# A minibinder against heat shock protein 15

A tyrosine stands in the loop that follows a long helix of heat shock protein 15 from Cardiobacteriaceae, offering a binder both an aromatic ring and a hydroxyl group. Around it lie small and aliphatic side chains, mixed with many positively charged ones.

The target sequence is: MSDHDSVRLDQWLWAARFYKTRALAKAAIENGQVLVNDQRAKPARTLKPGDRLHIDKHGAQIYDLIVEKSEAKRVAAPVAQTYYQETADSIARRSELQAQQRAARELVQYPERRPDKRDRRQIRAFRHGGE

The 94-residue minibinder starts as: SEEEGEETEEEAIRSLLFFAQMGKIAFTSVFVDLEDADEEEADEDFDPEEAMERYGQSILDQIREHGRKRGLSSEFIEEIAEDVRKYLMKLLSQ

The predicted pose of the binder on its target:
């Protein structure tokens, strides 16, 4: 097997931008969020073109896709999308979930966004009386 | 029941279950918002306890109010609220 085309599952998930860090990708795999060819896998599982992935991010974003490029380089989102082919059913399901989320937020009152990180730091400093 | 226009217990139960399901879906917006804010400050300050206190508790309170307004028993309402709470905690632990 040629090592030039092999990539670890955890590295590929990070490179394709499904997780913001490789550590998060590893944790997600270990928590059962990711299936390769319908089976749980180890983070070190080697991916190849043609492998099928099922990625369930907290029930909020669910992807079914076929690996097209076993790349290890993390790239911008439009380029990362060339690393795989999402199935038509998966694209439709995600669109429906997004529509359901919008509808749910209109029915169930969703609290206002928390203050930005910078705002929280400024609030804490003010409350300490400038210590 | 022979009283038309008055909600049956079955209709009230279905309404609460639907509302509870919508609460679960609304809560998932926390994770969608995090994905939309990638590469900035999005993931370094996520706090599951804050998310439960700010968003989760509000949803549970709304479920309780919804069930109470429809005349459902407190025992049943709390059963549904607890089921939702467990679901939200599971999402936050993944």
């Amino acid at each position: 097997m040629s090592d030039h085309d092999s990539v670890r599952l955890d590295q590929w998930l990070w490179a394709a931008r499904f997780y913001k860090t490789r550590a998060l990708a590893k944790a997600a795999i270990e928590n059962g969020q990711v299936l390769v060819n319908d089976q749980r896998a180890k983070p070190a599982r080697t991916l190849k073109p043609g492998d099928r992935l099922h990625i369930d991010k907290h029930g909020a974003q669910i992807y079914d896709l076929i690996v097209e490029k076993s790349e290890a380089k993390r790239v911008a989102a439009p380029v990362a999308q060339t690393y795989y082919q999402e199935t038509a059913d998966s694209i439709a399901r995600r669109s429906e979930l997004q529509a359901q989320q919008r509808a749910a937020r209109e029915l169930v009152q969703y609290p206002e966004r928390r203050p930005d990180k910078r705002d929280r730091r400024q609030i804490r400093a003010f409350r300490h009386g400038g210590e | 029941s022979e009283e038309e226009g008055e909600e049956t217990e079955e209709e009230a139960i279905r309404s609460l279950l639907f509302f509870a399901q919508m609460g679960k879906i609304a809560f998932t917006s926390v994770f969608v918002d995090l994905e939309d804010a990638d590469e900035e400050e999005a993931d370094e300050d996520f706090d599951p306890e804050e998310a439960m206190e700010r968003y989760g508790q509000s949803i549970l309170d709304q479920i309780r109010e919804h069930g109470r307004k429809r005349g459902l028993s407190s025992e049943f309402i709390e059963e549904i609220a607890e089921d939702v709470r467990k679901y939200l905690m599971k999402l936050l632990s993944q």

All structures and outcomes here are computed, and none has been checked by experiment.

The tyrosine is the target's Tyr110. The binder's first helix lies along the target's Gln100 to Val108 and reaches its Lys57 and His58, while the second meets the Tyr110 loop. Each step mutates the binder and is compared with the running best, whose sequence carries forward unless a variant replaces it.

## The first helix and its surroundings

Step 1 changes Ala26 to Leu, Glu41 to Met and Glu50 to Asn. Ala26 rests on the target's Ala104, Glu41 touches its Lys117, and Glu50 has no lasting partner. Predicted affinity falls sharply, and no reliable complex emerges. Leucine may be too large for the space against Ala104, though any of the mutations could contribute.

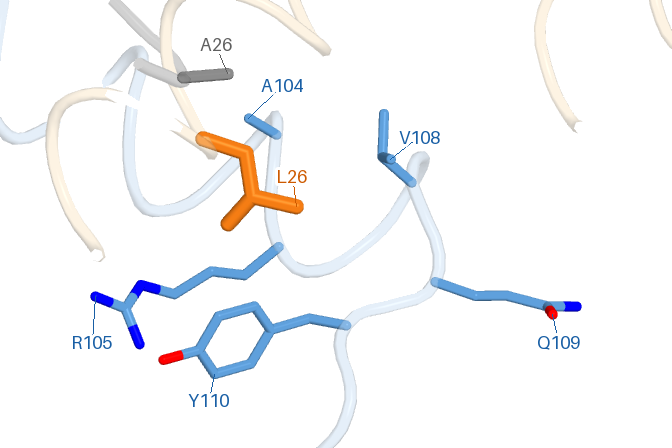
Ala26 to Leu near the target's Ala104 and Arg105, with the old side chain gray, the new one orange and target residues blue. The close-ups each come from a single predicted structure, whose polar contacts are dashed; the text counts only contacts that most of the models share.

Step 2 combines Glu39 to Trp, Asp45 to Tyr and Gln94 to Asn. Glu39 forms a salt bridge with the target's Arg17, Asp45 is free, and Gln94 grazes the target's Asn31, Gln33 and His58. Predicted affinity holds level. In a shifted pose, Trp39 lies across target residues Arg17 to Lys20, and Asn94 hydrogen-bonds to the Gln33 backbone, perhaps offsetting the lost salt bridge.

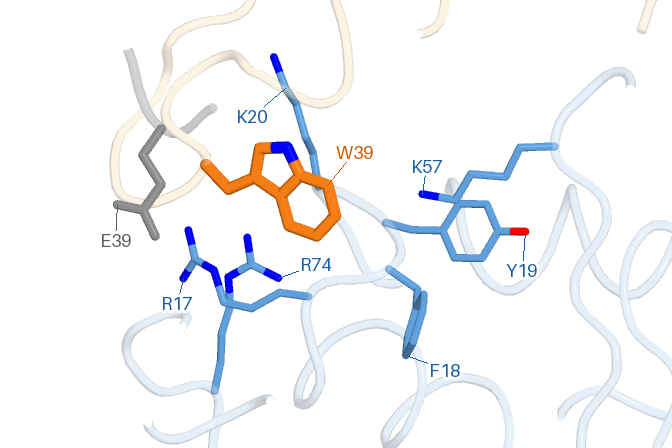
Glu39 to Trp beside the target's Arg17, Phe18, Tyr19 and Lys20.

Step 3 brings Thr28 to Val, Glu35 to Asp and Glu50 to Asp. On the target, Thr28 touches Ala60 and hydrogen-bonds to Gln101, while Glu35 pairs with Lys57; Glu50 is unengaged. Predicted affinity falls, leaving the binder's placement uncertain. Valine lacks threonine's hydroxyl and aspartate has a shorter reach than glutamate, so either could be responsible.

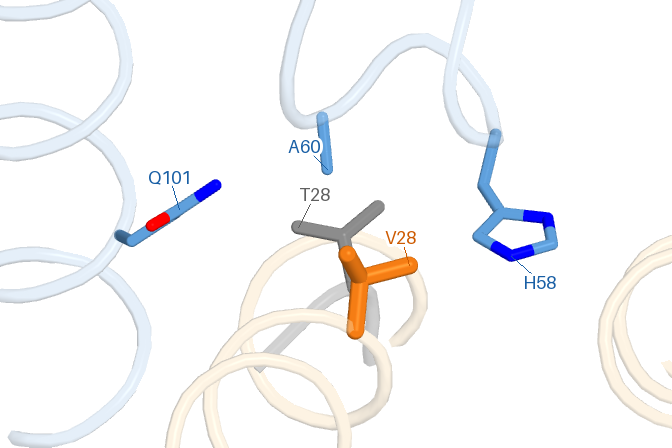
Thr28 to Val with the target's His58, Ala60 and Gln101.

## Around the Tyr110 loop

In step 4, the mutations are Asp38 to Ala, Tyr55 to Glu and Gln62 to Glu. Asp38 has no stable contact, Tyr55 leans on the target's Tyr110 and Pro111, and Gln62 hydrogen-bonds to its Gln109 backbone. There is a steep fall in predicted affinity, with no dependable pose. Glutamate is a poor substitute for a ring and cannot donate to a backbone carbonyl, which are both plausible causes.

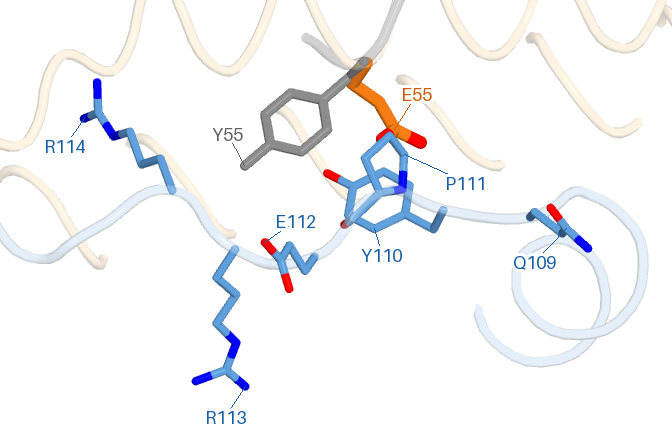
Tyr55 to Glu, overlaid on the earlier pose, beside the target's Tyr110 and Pro111.

Step 5 tests Val30 to Pro alone. Val30 touches the target's Tyr110 and hydrogen-bonds to it through its own backbone. Predicted affinity falls a long way, and the complex cannot be modelled with confidence. Proline has no amide hydrogen and restricts the backbone, so it probably distorts the binder's first helix.

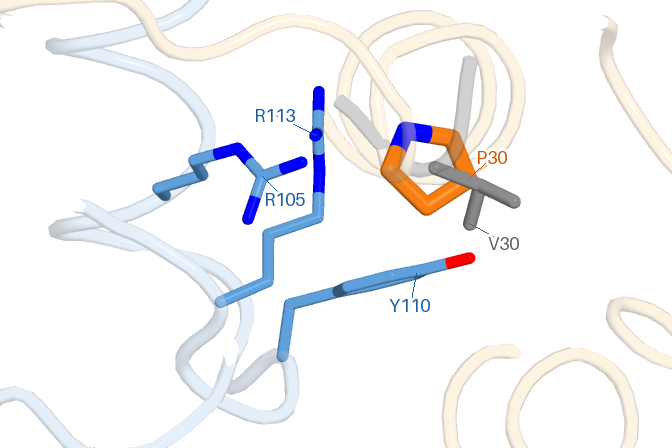
Val30 to Pro near the target's Arg105 and Tyr110.

Step 6 pairs Val30 to Asn, at that same Tyr110 contact, with Arg54 to Tyr. Arg54 only brushes the target's Pro111 and Arg114. Predicted affinity rises, and this becomes the running best. The pose shifts: Asn30 hydrogen-bonds to the target's Tyr110, and Tyr54 settles against its Pro111 and Pro115. Aromatic rings stack well on prolines, and removing a positive charge may help near arginines, but this step cannot separate the two mutations.

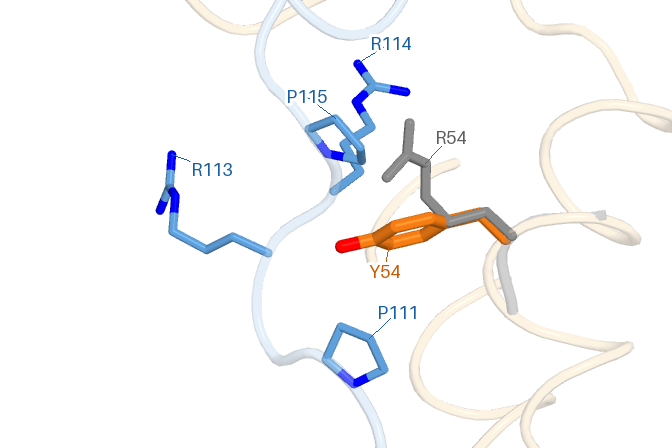
Arg54 to Tyr, with the old binder overlaid on the new pose, among the target's Pro111, Arg114 and Pro115.

## The Leu107 patch and nearby edges

Step 7 makes Phe18 to Trp, Met22 to Asp and Ile59 to Leu. Phe18 touches the target's Leu107, Met22 its Ala104 and Leu107, and Ile59 its Tyr110. Predicted affinity falls heavily, and no trustworthy arrangement is found. Burying aspartate's charge against a hydrophobic patch is the likeliest problem, although it is not tested alone.

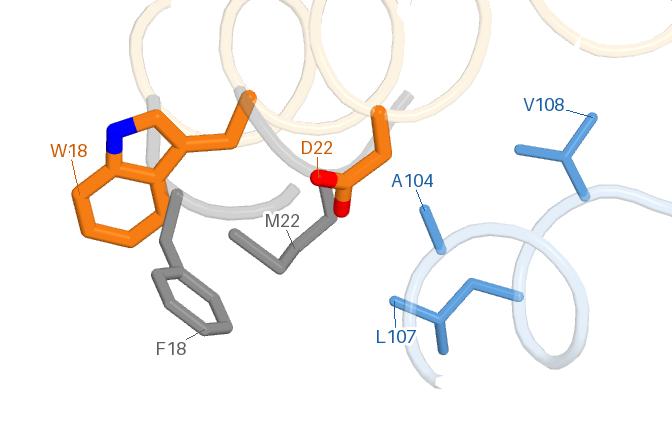
Met22 to Asp and Phe18 to Trp facing the target's Ala104, Leu107 and Val108.

Step 8 changes Glu41 to Val in a binder loop, where the glutamate now has no regular partner. Predicted affinity stays about the same. Valine finds no partner either, suggesting that this position matters little.

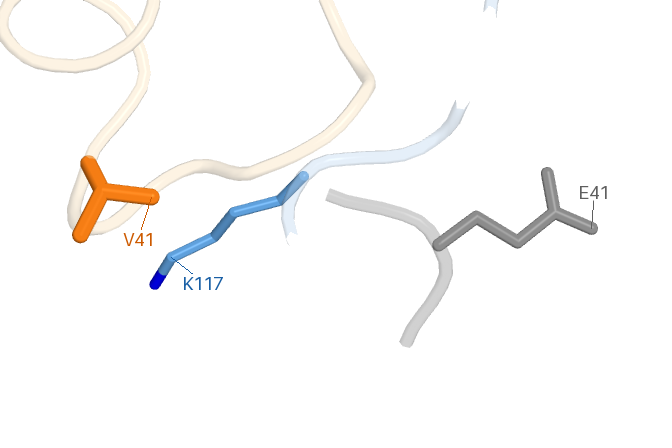
Glu41 to Val, with the old binder overlaid on the new pose, near the target's Lys117.

Step 9 is Leu91 to Ile, where the binder's third helix touches the target's His58. The change leaves predicted affinity where it was. Isoleucine keeps the contact, so either aliphatic shape seems to serve.

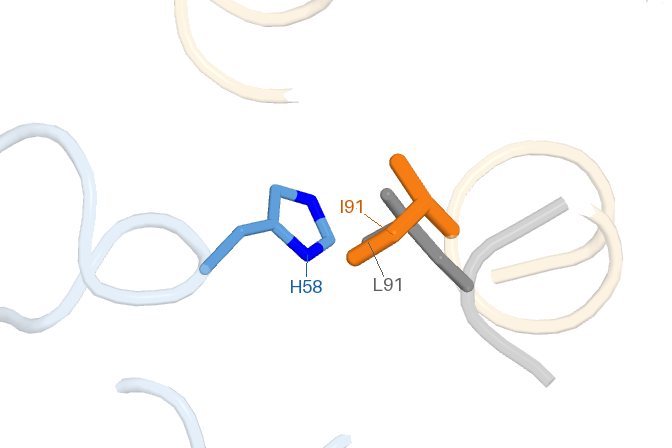
Leu91 to Ile beside the target's His58.

Step 10 changes Gln62 to Tyr. The glutamine lies against the target's Gln109 and hydrogen-bonds to its backbone. Predicted affinity falls sharply. Tyr62 bonds instead to the target's Leu107 backbone and covers its Val108, which the binder's Phe19 no longer touches. The bulky ring apparently disturbs existing packing while giving up a well-placed bond.

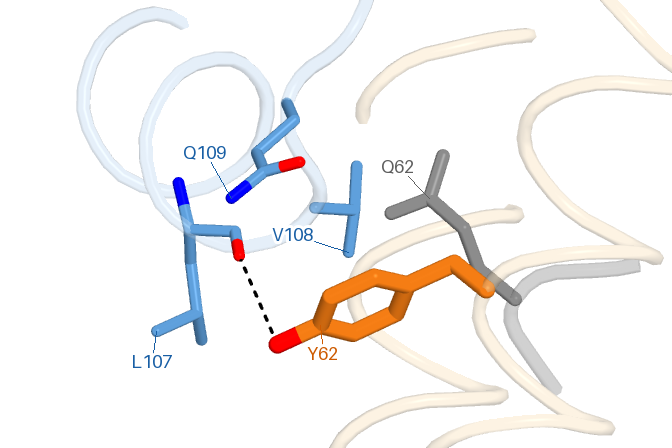
Gln62 to Tyr with the target's Leu107, Val108 and Gln109.

## From Arg105 to the Lys57 region

Step 11 returns Asn30 to Val, replacing a side chain that touches and hydrogen-bonds to the target's Tyr110. Predicted affinity rises, giving a new running best. Val30 now rests on the target's Arg105, and the binder's Tyr55 gains a bond to the target's Val108 backbone. Valine may suit arginine's aliphatic stem. This design differs from the start only by Arg54 to Tyr, so that mutation accounts for the net gain.

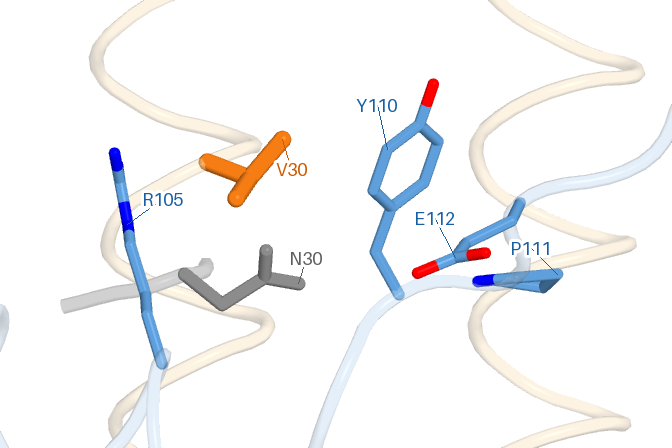
Asn30 to Val near the target's Arg105 and Tyr110.

Step 12 takes Tyr87 to Gly, removing a ring that has no consistent target contact. Predicted affinity is essentially unchanged. Glycine makes no contact either, and its usual cost to helix stability is not evident here.

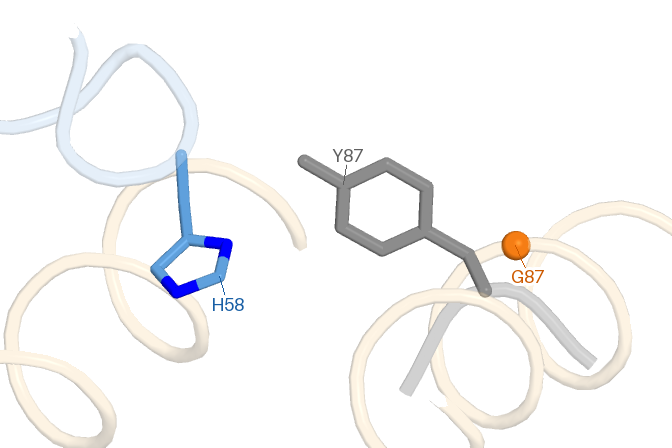
Tyr87 to Gly with the target's His58.

Step 13 changes Asp36 to Glu. The aspartate forms a salt bridge with the target's Lys57 and a hydrogen bond with its Gln61. Predicted affinity neither rises nor falls appreciably. Glu36 keeps the salt bridge but not the hydrogen bond, so either acid appears adequate.

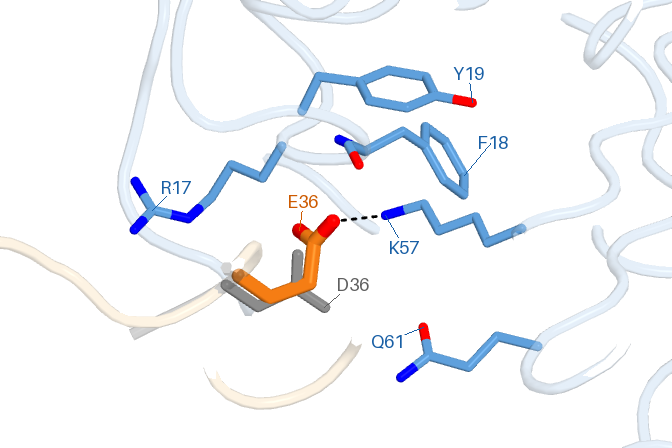
Asp36 to Glu beside the target's Lys57 and Gln61.

Step 14 is Val32 to Gln. The valine nestles among the target's Lys57, His58, Ala60 and Gln61. A large fall in predicted affinity follows. Gln32 merely skims Gln61, and the binder's Asp36 loses its salt bridge. This hollow seems to need a compact, nonpolar side chain.

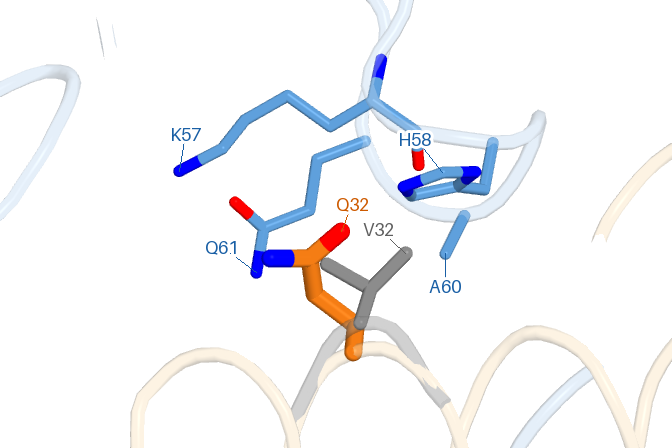
Val32 to Gln among the target's Lys57, His58, Ala60 and Gln61.

## The Phe126 helix and the flanking loops

Step 15 combines Asp38 to Glu, Gln57 to Asn and Leu92 to Met. Asp38 now pairs with the target's Arg17, Gln57 touches its Gln122 and Phe126, and Leu92 just reaches Phe126. Predicted affinity falls. Glu38 loses its partner and Asn57 keeps only Phe126, which Met92 also contacts. The binder's Ala26 and Ser29 lose contacts with the target's Arg105 too, so the cost may be spread across the interface.

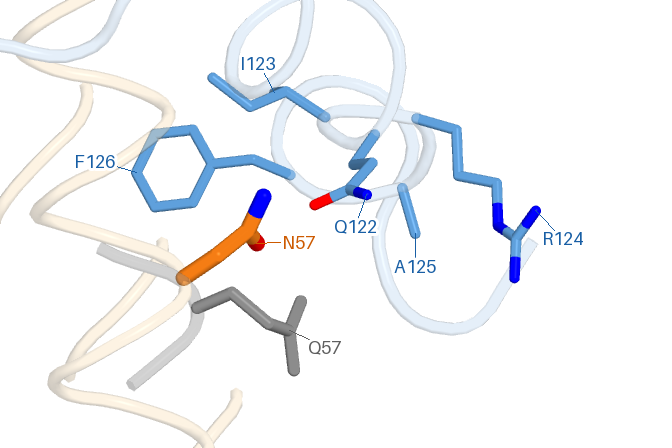
Gln57 to Asn near the target's Gln122 and Phe126.

Step 16 changes Asp45 to Gln, at a loop position in faint contact with the target's Arg114. Here predicted affinity falls. Gln45 has no persistent partner, and contacts along the binder's first helix rearrange. Losing negative charge near a basic surface might matter, but tyrosine was tolerated here in step 2, and the contacts offer no clear explanation.

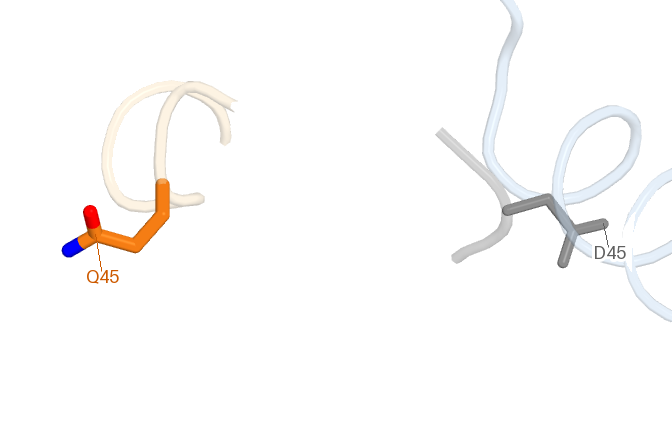
Asp45 to Gln, with the old binder overlaid on the new pose and no target residue close enough to draw.

Step 17 reverses a charge with Asp38 to Lys, at the salt bridge to the target's Arg17. Predicted affinity remains level. Lys38 hydrogen-bonds to the Arg17 backbone, and the binder's Leu34 and Ala37 pick up the target's Lys20. The salt bridge therefore looks replaceable.

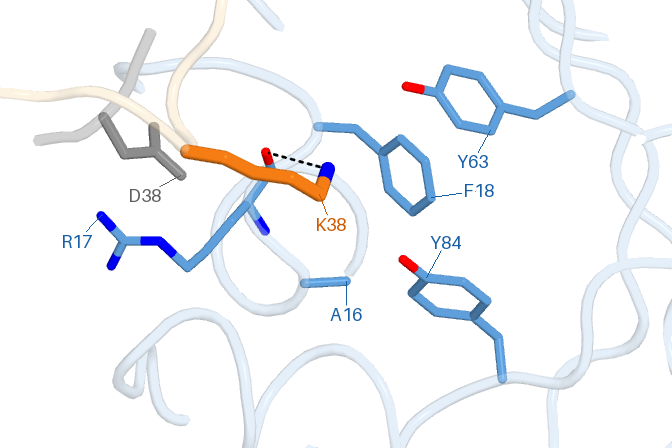
Asp38 to Lys, with the old binder overlaid on the new pose, beside the target's Arg17.

Step 18 brings Asp33 to Glu, Ala51 to Tyr and Tyr54 to Arg. Asp33 pairs with the target's Arg105, and Ala51 is free. Tyr54 lies among the target's Pro111, Arg114, Pro115, Asp119 and Ile123, hydrogen-bonding to Asp119 and the Arg113 backbone. Predicted affinity barely moves. Glu33 keeps the salt bridge, and Arg54 retains only Pro111. Tyr51 lies against the target's Pro111 and Arg113 and bonds to the Pro111 backbone, so a ring one helical turn away may compensate.

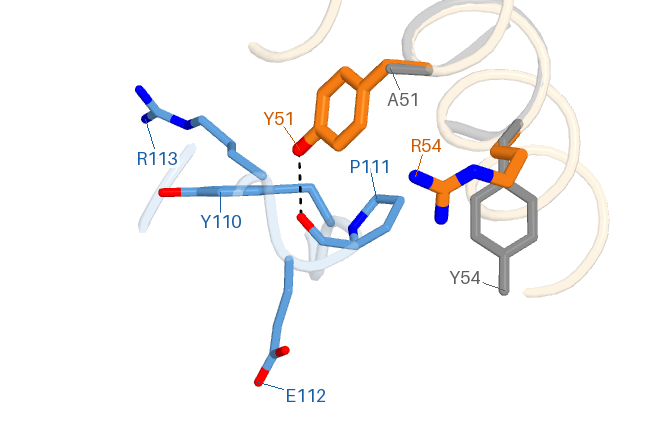
Tyr54 to Arg and Ala51 to Tyr, with the old binder overlaid on the new pose, beside the target's Pro111 and Arg113.

Step 19 makes Phe31 to Tyr, Tyr87 to Glu and Met89 to Leu. Phe31 touches the target's His58, Tyr87 has no partner, and Met89 lies on the target's Phe126 and Arg127. Predicted affinity rises, and the variant becomes the running best. The mutated positions keep the same partners, while the binder's Ala51 gains a backbone bond to the target's Tyr110. Leucine's firmer shape or extra negative charge could help, but the contacts do not single out a cause.

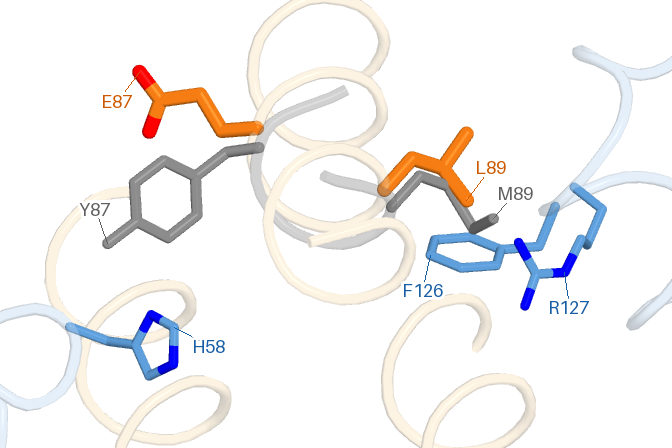
Met89 to Leu and Tyr87 to Glu, shown with the target's His58, Phe126 and Arg127.

## What this target wants

The best design overall is the one from step 19: SEEEGEETEEEAIRSLLFFAQMGKIAFTSVYVDLEDADEEEADEDFDPEEAMEYYGQSILDQIREHGRKRGLSSEFIEEIAEDVRKELLKLLSQ

It carries Phe31 to Tyr, Arg54 to Tyr, Tyr87 to Glu and Met89 to Leu. Its predicted affinity is far above that of the start, and its interface is modelled with confidence.

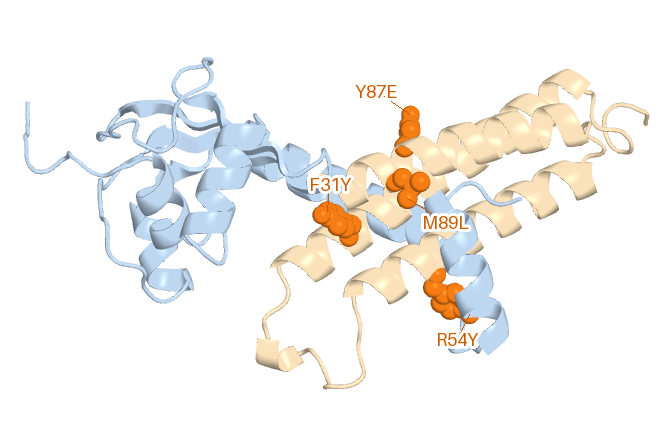
The whole final complex, with the target pale blue, the binder pale orange and the side chains that differ from the start as orange spheres.

The predictions favor an aromatic ring against the target's Pro111 region, supplied by the binder's Tyr54 or possibly by a tyrosine at 51. Single mutations also support valine at 32 in the hollow by the target's His58, valine at 30 beside its Arg105, and glutamine at 62 for its Gln109 backbone.

With less direct evidence, they favor keeping the binder's Phe19, Met22 and small Ala26 over the target's Ala104, Leu107 and Val108, Tyr55 against its Tyr110, and leucines at 60, 88 and 89 around its Phe126. Binder acids at 33, 36, 49, 50 and 53 complement the surrounding positive charges, while positions 41 and 87 tolerate change.

The predictions argue against proline at 30, a long polar side chain at 32, a bulky ring at 62 and, without a clear reason, glutamine at 45. More tentatively, they discourage bulk at 26 and negative charge at 22 or 55.